User: The target is an FHA domain-containing protein from Bacteria.
Target sequence: MRALLLSLLIRQHMALQEKFNAKYPHAWLVWEAGAWNVPEEQNVAATRLPMMDLRDCLPAGDALCFELMGVADRGPLKLGRASHNTFVVNDATVSREQFALHPTPDGGWKVERLAQSRPVTVNGEALEAEQPRLLRTGDELKVGDVRLTFHDAPSFHARIGRIAAQVLAQAAAPPPPQR
Starting binder: MSKEEQLKALLEIFSIELEDLKDFLDKVDSIDWKNLSDDEGDYAIDYIKYVLKIHINNLIEVLEDIIDFIEEEQ

Here is the predicted structure of the unmutated complex.
Amino acid sequence: MRALLLSLLIRQHMALQEKFNAKYPHAWLVWEAGAWNVPEEQNVAATRLPMMDLRDCLPAGDALCFELMGVADRGPLKLGRASHNTFVVNDATVSREQFALHPTPDGGWKVERLAQSRPVTVNGEALEAEQPRLLRTGDELKVGDVRLTFHDAPSFHARIGRIAAQVLAQAAAPPPPQR
Amino acid sequence: MSKEEQLKALLEIFSIELEDLKDFLDKVDSIDWKNLSDDEGDYAIDYIKYVLKIHINNLIEVLEDIIDFIEEEQ
Repeated sequence: MRALLLSLLIRQHMALQEKFNAKYPHAWLVWEAGAWNVPEEQNVAATRLPMMDLRDCLPAGDALCFELMGVADRGPLKLGRASHNTFVVNDATVSREQFALHPTPDGGWKVERLAQSRPVTVNGEALEAEQPRLLRTGDELKVGDVRLTFHDAPSFHARIGRIAAQVLAQAAAPPPPQR
Repeated sequence: MSKEEQLKALLEIFSIELEDLKDFLDKVDSIDWKNLSDDEGDYAIDYIKYVLKIHINNLIEVLEDIIDFIEEEQ
């Protein structure tokens, strides 16, 4: 699994500084913070399970960042709810096999819809079957209630760096007033 | 930033990630397994595996940063 917490990446940027960009020279897909719909299978009664909120196991308001790296077998990177996908998005509104990501020869990425029953949108525009779409940095993929943001490497570095700078600025400021 | 400050920052990240893993394990220890149906128990196990993989992989990533840093100092 090639998934890293956004909070870890921010802290790494603060510690590694200029080495951070060299460590992560690839594109990313960010599963944005938001509602998490625990999967309901026909044989699973989710309403009686212990409340294991993903936010409780990940820092509050955290995101999960998927590394988009070429793999040795050169197959597409699949995303879906099922555990056999390259990227597992365990949300009930996501199909078991939702979409595939294909590297392009020039180092870019195309998204291809796999599931017929649940749409994938790119910036609000529905992705048609059999028509892979080239992703541009900042594109938002939406599947059900899940939002995913595509970043090329420079865009991702800028996003992490901006947040790291905000964290450092807050650490230098006086504590906020309390109730 | 000095080399000593960078190592201290990496160790701090490791400590934070380790505490997050410990907090998750405490939540797992609080699960009342005997009051779960077989289906609920199977789901809870799959969920625990998923979240553990995330925590462990992130902890490994930071540990590799620390090892690389130490090896560069030699």
All structures and outcomes discussed here are computed; none has been measured. The first step is E61I, made on the starting binder, which serves as the template until a better design replaces it. Glu61 lies on the binder's second helix, where it touches target Leu4, forms a salt bridge with target Lys23 and hydrogen-bonds to target Tyr24. Compared with the template, does E61I improve predicted binding?

Expert: No, predicted binding is on a par, so the template stays as it is. Ile61 keeps the contact with target Leu4 and adds one with target Arg2, but it gives up the salt bridge and the hydrogen bond. The binder also shifts in its modelled position. Perhaps the added nonpolar contact roughly offsets the lost polar ones.

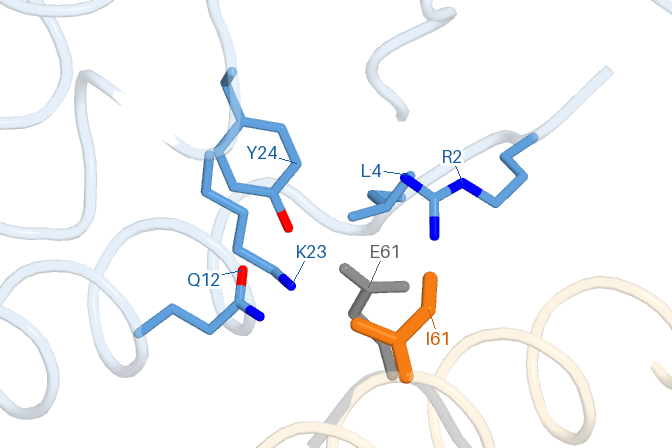
E61I in close-up, with the old side chain gray, the new one orange and target residues, including Leu4, Lys23 and Tyr24, blue. Dashes in these pictures mark polar contacts in a single prediction; the text follows the consensus of the predictions, so the two can differ.

User: Next come two substitutions together, I13R/Y43W. Ile13, on the first helix, rests against target Arg11. Tyr43, on the second helix, touches target Val38, Pro39 and Val44. Is predicted binding preserved in this variant?

Expert: No, it is greatly reduced, and neither substitution is kept. The model finds no reliable placement for the binder, so there are no new contacts to interpret. Arg13 would bring a positive charge towards target Arg11, and repulsion there is a plausible cause. Still, the two changes came together, and this result can't say how much Trp43 contributes.

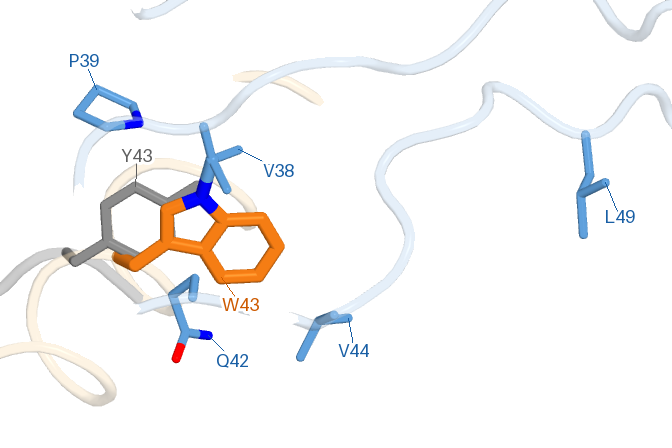
Y43W in close-up, with target Val38, Pro39 and Val44 among the residues drawn.

User: Back to position 61 with E61N, again starting from Glu61 and its contacts with target Leu4, Lys23 and Tyr24. Does the variant retain, exceed or fall short of the template's predicted binding?

Expert: It exceeds it by a large margin, so E61N joins the template. Asn61 still touches target Leu4 and hydrogen-bonds to target Tyr24, and it swaps the salt bridge with Lys23 for a hydrogen bond to target Gln12. Nearby, binder Asn57 gains a hydrogen bond to the backbone of target Met1, while Tyr43 loses its contacts with target Val38 and Val44. A small, uncharged polar side chain seems to suit this mixed spot, where it can meet both a leucine and polar neighbours.

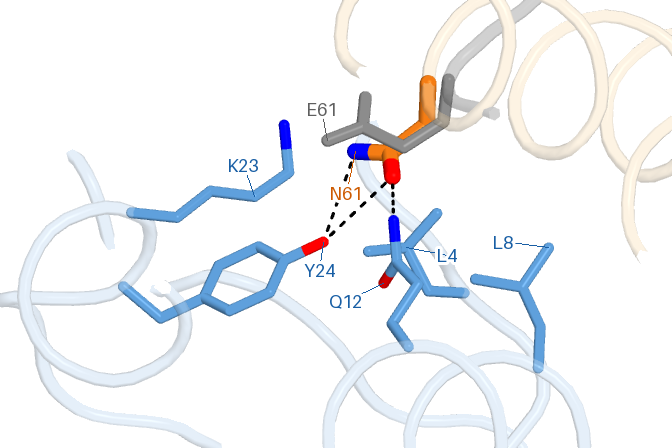
E61N in close-up, beside target Leu4, Gln12 and Tyr24.

User: What about N61Y? The template's Asn61 touches target Leu4 and hydrogen-bonds to target Gln12 and Tyr24. Were the binder to carry tyrosine here, how would it be expected to fare?

Expert: Likely worse than the template, so Asn61 stays. Tyr61 keeps the contact with target Leu4, leans on target Tyr24 and Glu67, and hydrogen-bonds to Glu67. It loses the hydrogen bonds to Gln12 and Tyr24, and Asn57 loses its bond to the Met1 backbone. The likely reason is that a large aromatic side chain can't replace the compact polar fit of asparagine.

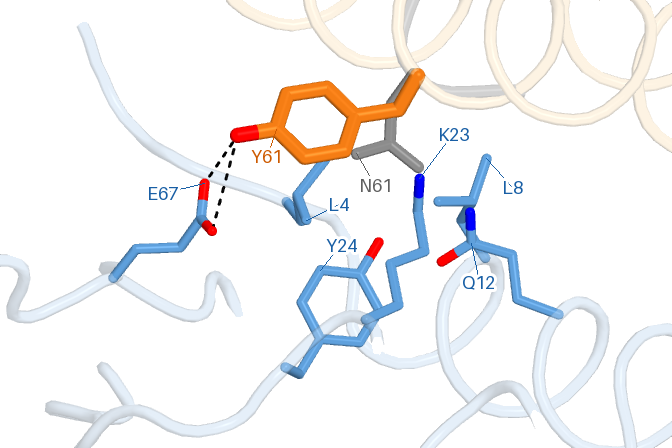
N61Y in close-up, with target Leu4, Gln12, Tyr24 and Glu67 among the residues drawn.

User: The following step is I31Y, in the loop between the helices. Ile31 only grazes target Leu49 and Pro50. Is the effect on predicted affinity enhancing, neutral or detrimental?

Expert: Neutral, by prediction, and Ile31 is retained. Tyr31 moves to target Val44, touching it and hydrogen-bonding to its backbone. Meanwhile Asn57 loses its hydrogen bond to the Met1 backbone. The gain and the loss may cancel, though the contacts alone don't prove it.

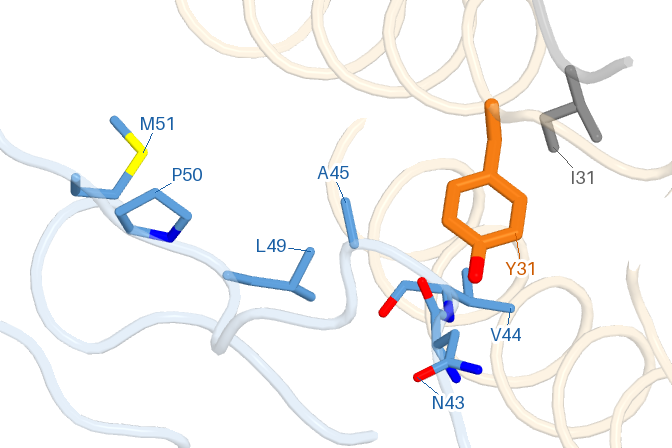
I31Y in close-up, with target Val44, Leu49 and Pro50 among the residues drawn.

User: Now Y43E, on the second helix. In the current template, Tyr43 lies against target Glu41 and Gln42. Does the glutamate version improve predicted binding?

Expert: No, predicted binding declines, and Tyr43 stays. Glu43 still touches target Glu41 but not Gln42. The binder shifts: Phe24, Ile31 and Leu36 pick up contacts with target Thr47, Ala45 and Val44 respectively, while Asn57 loses its bond to Met1 and Asn58 its contact with Leu5. Placing one negative charge beside another is a likely part of the problem.

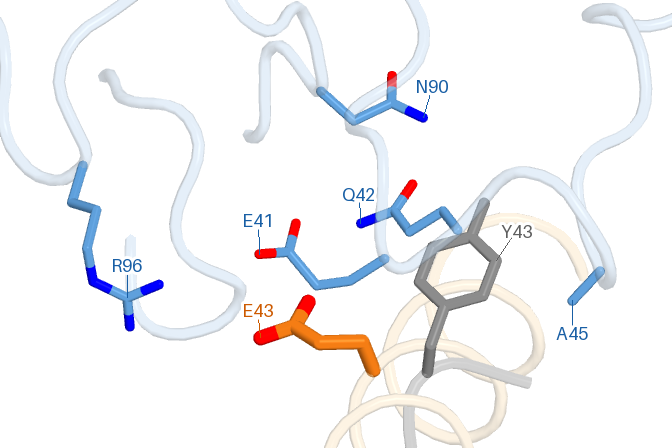
Y43E in close-up, with target Glu41 and Gln42 among the residues drawn.

User: Then N35Q, in the loop. Asn35 uses its own backbone, not its side chain, to hydrogen-bond to target Arg48. Is predicted binding preserved?

Expert: Yes, essentially preserved, though with no gain to carry forward. Gln35 has no lasting contact with the target, and the Asn57 bond to the Met1 backbone is lost as well. The prediction appears to depend little on this loop position, but the contacts don't show what makes up for the losses.

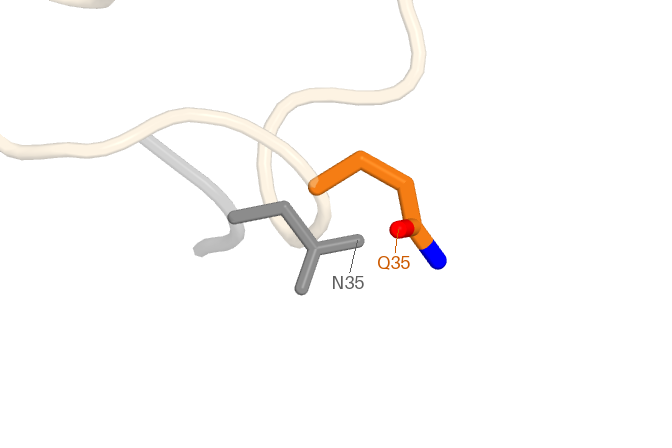
N35Q in close-up, with no target residue near enough to be drawn.

User: Position 13 returns, this time alone, as I13W. The template's Ile13 sits against target Leu8 and Arg11. Does the variant retain, exceed or fall short of the template's predicted binding?

Expert: It falls far short, and Ile13 stays. Once more the model gives no trustworthy placement, so the new contacts can't be read. Tryptophan is much larger than isoleucine, and its bulk may be too much for this part of the interface.

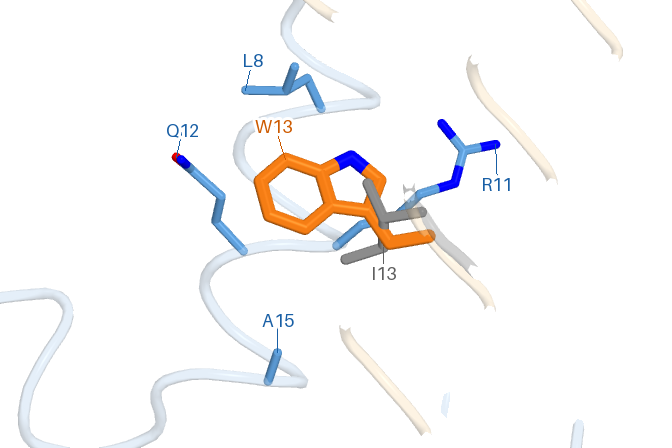
I13W in close-up, with target Leu8, Arg11, Gln12 and Ala15.

User: The next step pairs D20Y/L36F. Asp20, on the first helix, has no lasting contact with the target; Leu36, in the loop, touches target Leu49. How would a binder with both be expected to compare with the template?

Expert: Likely better, so both substitutions join E61N in the template. Tyr20 now reaches target Leu5 and Pro59. Phe36 keeps Leu49 and adds target Ala45 and Arg48, while binder Lys27 gains a contact with target Pro50. Larger aromatic side chains probably cover more of the nonpolar surface here, but the pair was tested together, so the gain can't be divided between them.

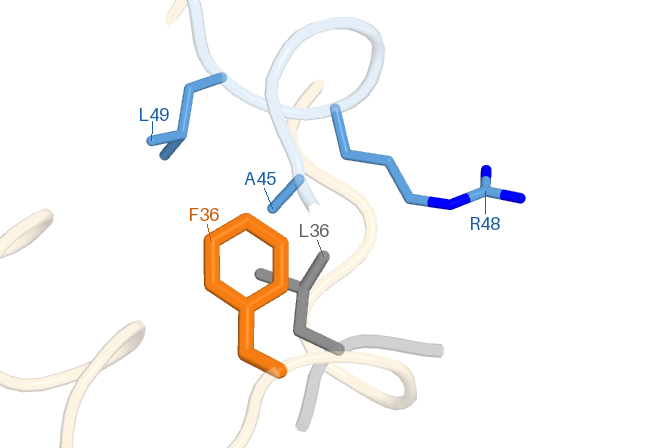
L36F in close-up, beside target Ala45, Arg48 and Leu49.

User: Consider V28I, on the first helix, where Val28 makes only slight contact with target Pro50. Enhancing, neutral or detrimental for predicted affinity?

Expert: Neutral, and Val28 is kept. Ile28 has no lasting contact with the target. Trading one nonpolar side chain for a slightly larger one probably matters little at a position that contributes so little contact to begin with.

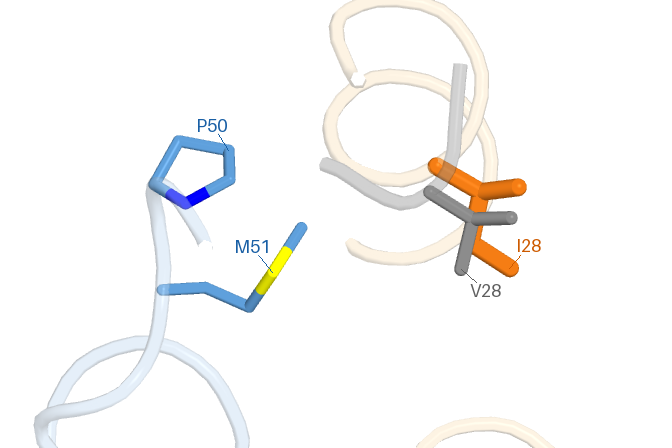
V28I in close-up, near target Pro50 and Met51.

User: Two substitutions again: N35A/E40D. Asn35 now only brushes target Arg48, and Glu40, on the second helix, touches target Val44. Does the double variant improve predicted binding?

Expert: No, it is on a par, and neither change is adopted. Ala35 brushes target Thr47 instead, and Asp40 still touches Val44. Phe36 loses its contacts with target Ala45 and Arg48, yet the prediction hardly moves. Asp40 keeps both the negative charge and the Val44 contact, which may be why it is tolerated in this pairing.

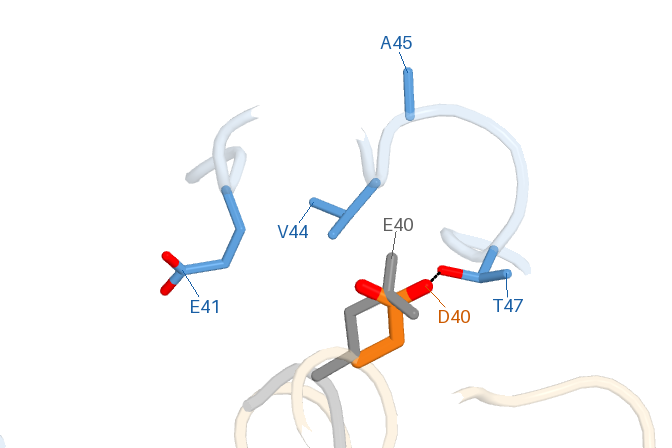
E40D in close-up, with target Val44, Ala45 and Thr47 among the residues drawn.

User: What of E40K/N58E? Glu40 touches target Val44. Asn58, also on the second helix, contacts target Leu4 and Leu8 and hydrogen-bonds to the backbones of target Ala3 and Leu5. Is predicted binding preserved?

Expert: No, it's reduced, and the template is unchanged. Lys40 leaves Val44 for a slight touch on target Glu40 and Glu41. Glu58 keeps its leucine contacts and the bond to the Leu5 backbone, but loses the one to Ala3. The binder shifts: Tyr20, Lys27 and Phe36 lose contacts with Leu5, Pro50 and Ala45, while Gln6 and Tyr47 gain hydrogen bonds to target Gln17 and Asn90. The lost Ala3 bond may matter, but neither substitution can be blamed alone.

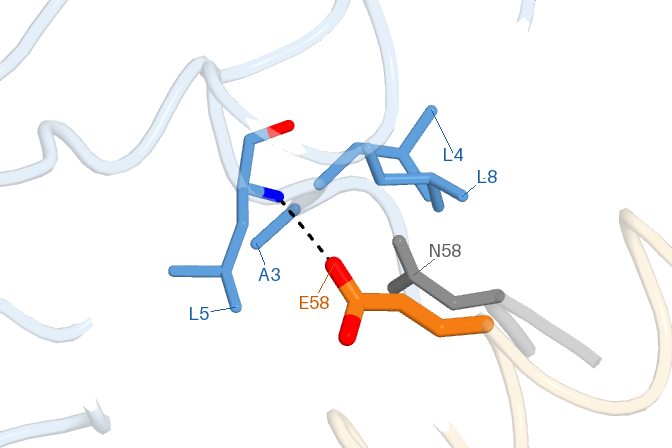
N58E in close-up, beside target Ala3, Leu4, Leu5 and Leu8.

User: Next, V62D. Val62, on the second helix, rests against target Leu8. Does the variant retain, exceed or fall short of the template's predicted binding?

Expert: It falls short, and Val62 stays. Asp62 leaves Leu8 and only skims target Gln12. New polar contacts appear elsewhere: Glu12 forms a salt bridge with target Arg11, and Asn61 hydrogen-bonds to target Arg2 and Lys23. They don't rescue the prediction, perhaps because a charged side chain replaces a nonpolar one facing a leucine.

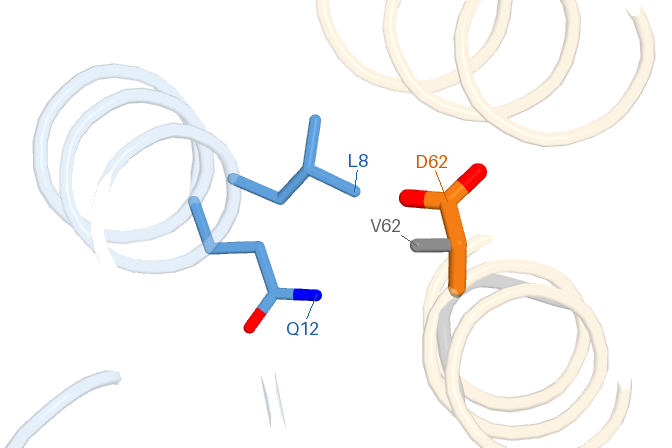
V62D in close-up, with target Leu8 and Gln12.

User: Then E40V/E72K. Glu40 touches target Val44, and Glu72, near the end of the second helix, forms a salt bridge with target Lys19. How would the pair be expected to fare?

Expert: Likely on par with the template, so neither is carried forward. Val40 keeps the Val44 contact. Lys72 loses the salt bridge and finds no lasting partner, as expected when a positive charge faces a lysine. Phe36 also loses Ala45, while Asn57 gains a contact with target Arg2. The salt bridge seems dispensable in this pairing, though a small benefit from Val40 could be hiding its loss.

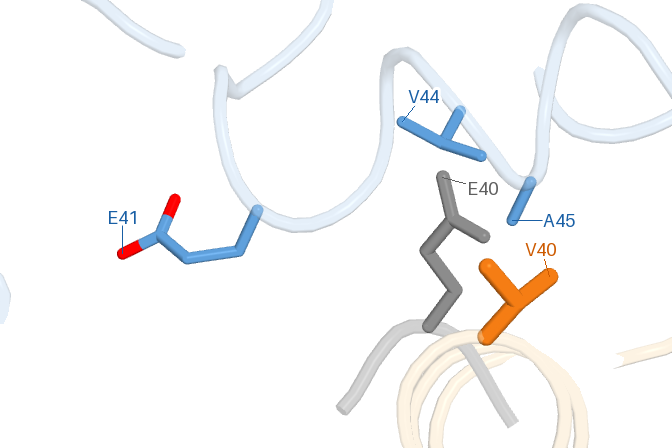
E40V in close-up, with target Glu41, Val44 and Ala45.

User: The loop position comes up again with I31F. In this template, Ile31 touches target Pro50. Enhancing, neutral or detrimental for predicted affinity?

Expert: Neutral, so Ile31 remains. Phe31 turns to target Val44, as Tyr31 did. Glu64 gains a salt bridge with target Arg2, while Ile13 loses target Gln12 and Lys27 loses Pro50. One nonpolar contact replaces another, which may explain the small net effect.

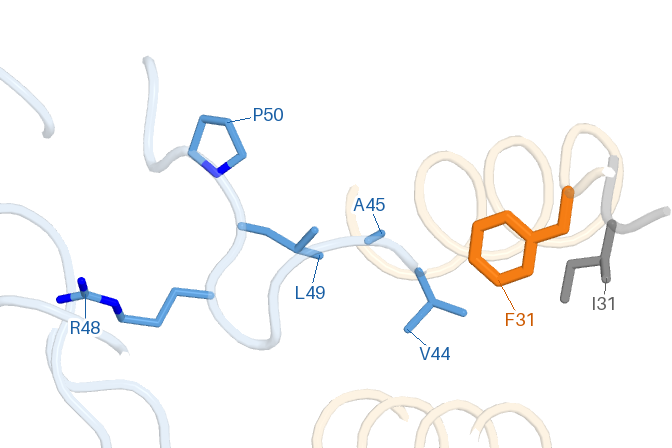
I31F in close-up, with target Val44, Leu49 and Pro50 among the residues drawn.

User: Now D46Q, on the second helix. Asp46 makes only a light touch on target Ser83. Does the variant improve predicted binding?

Expert: No, it is on a par, and Asp46 stays. Gln46 has the same light touch on Ser83, and Phe24 gains a contact with target Met51. Removing the charge probably matters little where the contact is so slight.

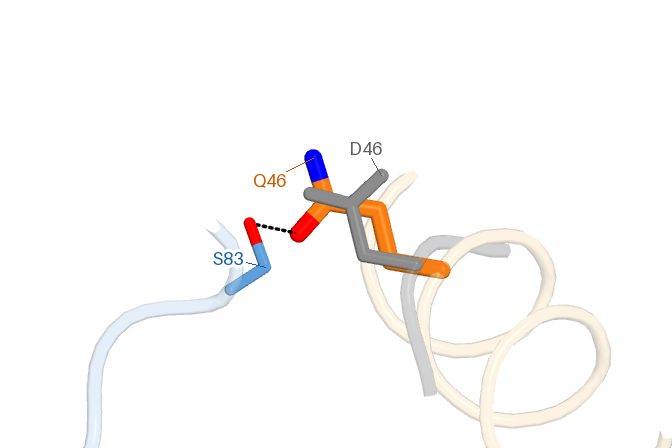
D46Q in close-up, near target Ser83.

User: And Y20W/E40D? Tyr20 sits against target Leu5 and Pro59, and Glu40 against target Val44. Is predicted binding preserved with both changed?

Expert: No, it's reduced, and both are left out. Trp20 keeps Leu5 and Pro59, while Asp40 slips to a faint touch on target Ala45. Lys27 and Ile31 lose Pro50, and Tyr50 gains target Asn90. E40D was tolerated alongside N35A, which casts some suspicion on Trp20, but the contacts don't settle the cause.

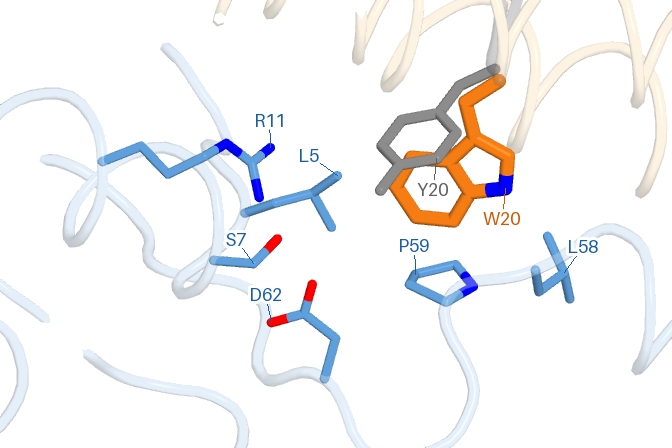
Y20W in close-up, with target Leu5 and Pro59 among the residues drawn.

User: Which design stands as the overall best?

Expert: The last template: the starting binder with D20Y, L36F and E61N. It is predicted to bind far better than the start.
Final design: MSKEEQLKALLEIFSIELEYLKDFLDKVDSIDWKNFSDDEGDYAIDYIKYVLKIHINNLINVLEDIIDFIEEEQ

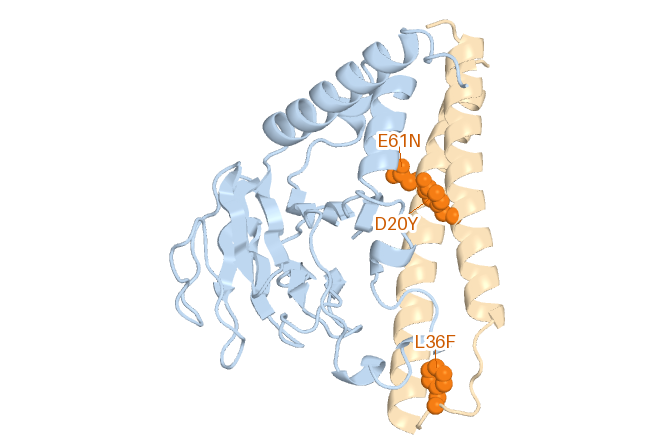
The whole final complex, with the target pale blue, the binder pale orange and the changed side chains as orange spheres.

User: What, then, does this target want from a binder?

Expert: The predictions favor two helices with a nonpolar core and well-placed polar contacts. On the first helix, position 13 favors isoleucine against target Leu8 and Arg11; tryptophan fares far worse, as does arginine when paired with Y43W. Tyrosine at 20 and phenylalanine at 36 are favored as a pair, reaching Leu5 and Pro59, and Ala45, Arg48 and Leu49. Going larger still at 20 is doubtful.

On the second helix, position 61 most favors asparagine, small and polar, beside Leu4, Gln12 and Tyr24. Isoleucine offers no gain over the original glutamate, and tyrosine is worse than asparagine. Position 62 wants a nonpolar side chain against Leu8, not aspartate. Tyrosine at 43 is preferred to glutamate, which lies beside target Glu41. Asn58 is worth keeping for its hydrogen bonds to the Ala3 and Leu5 backbones, although its replacement was tested only together with E40K.

Positions 28, 31, 35 and 46 look forgiving of the changes tried, so they offer little leverage. Position 40 tolerates aspartate or valine in some pairings, while lysine appears only in a weaker one. The main things to avoid are charge against the leucine surface, like charges facing each other, and excess bulk where a compact side chain already fits.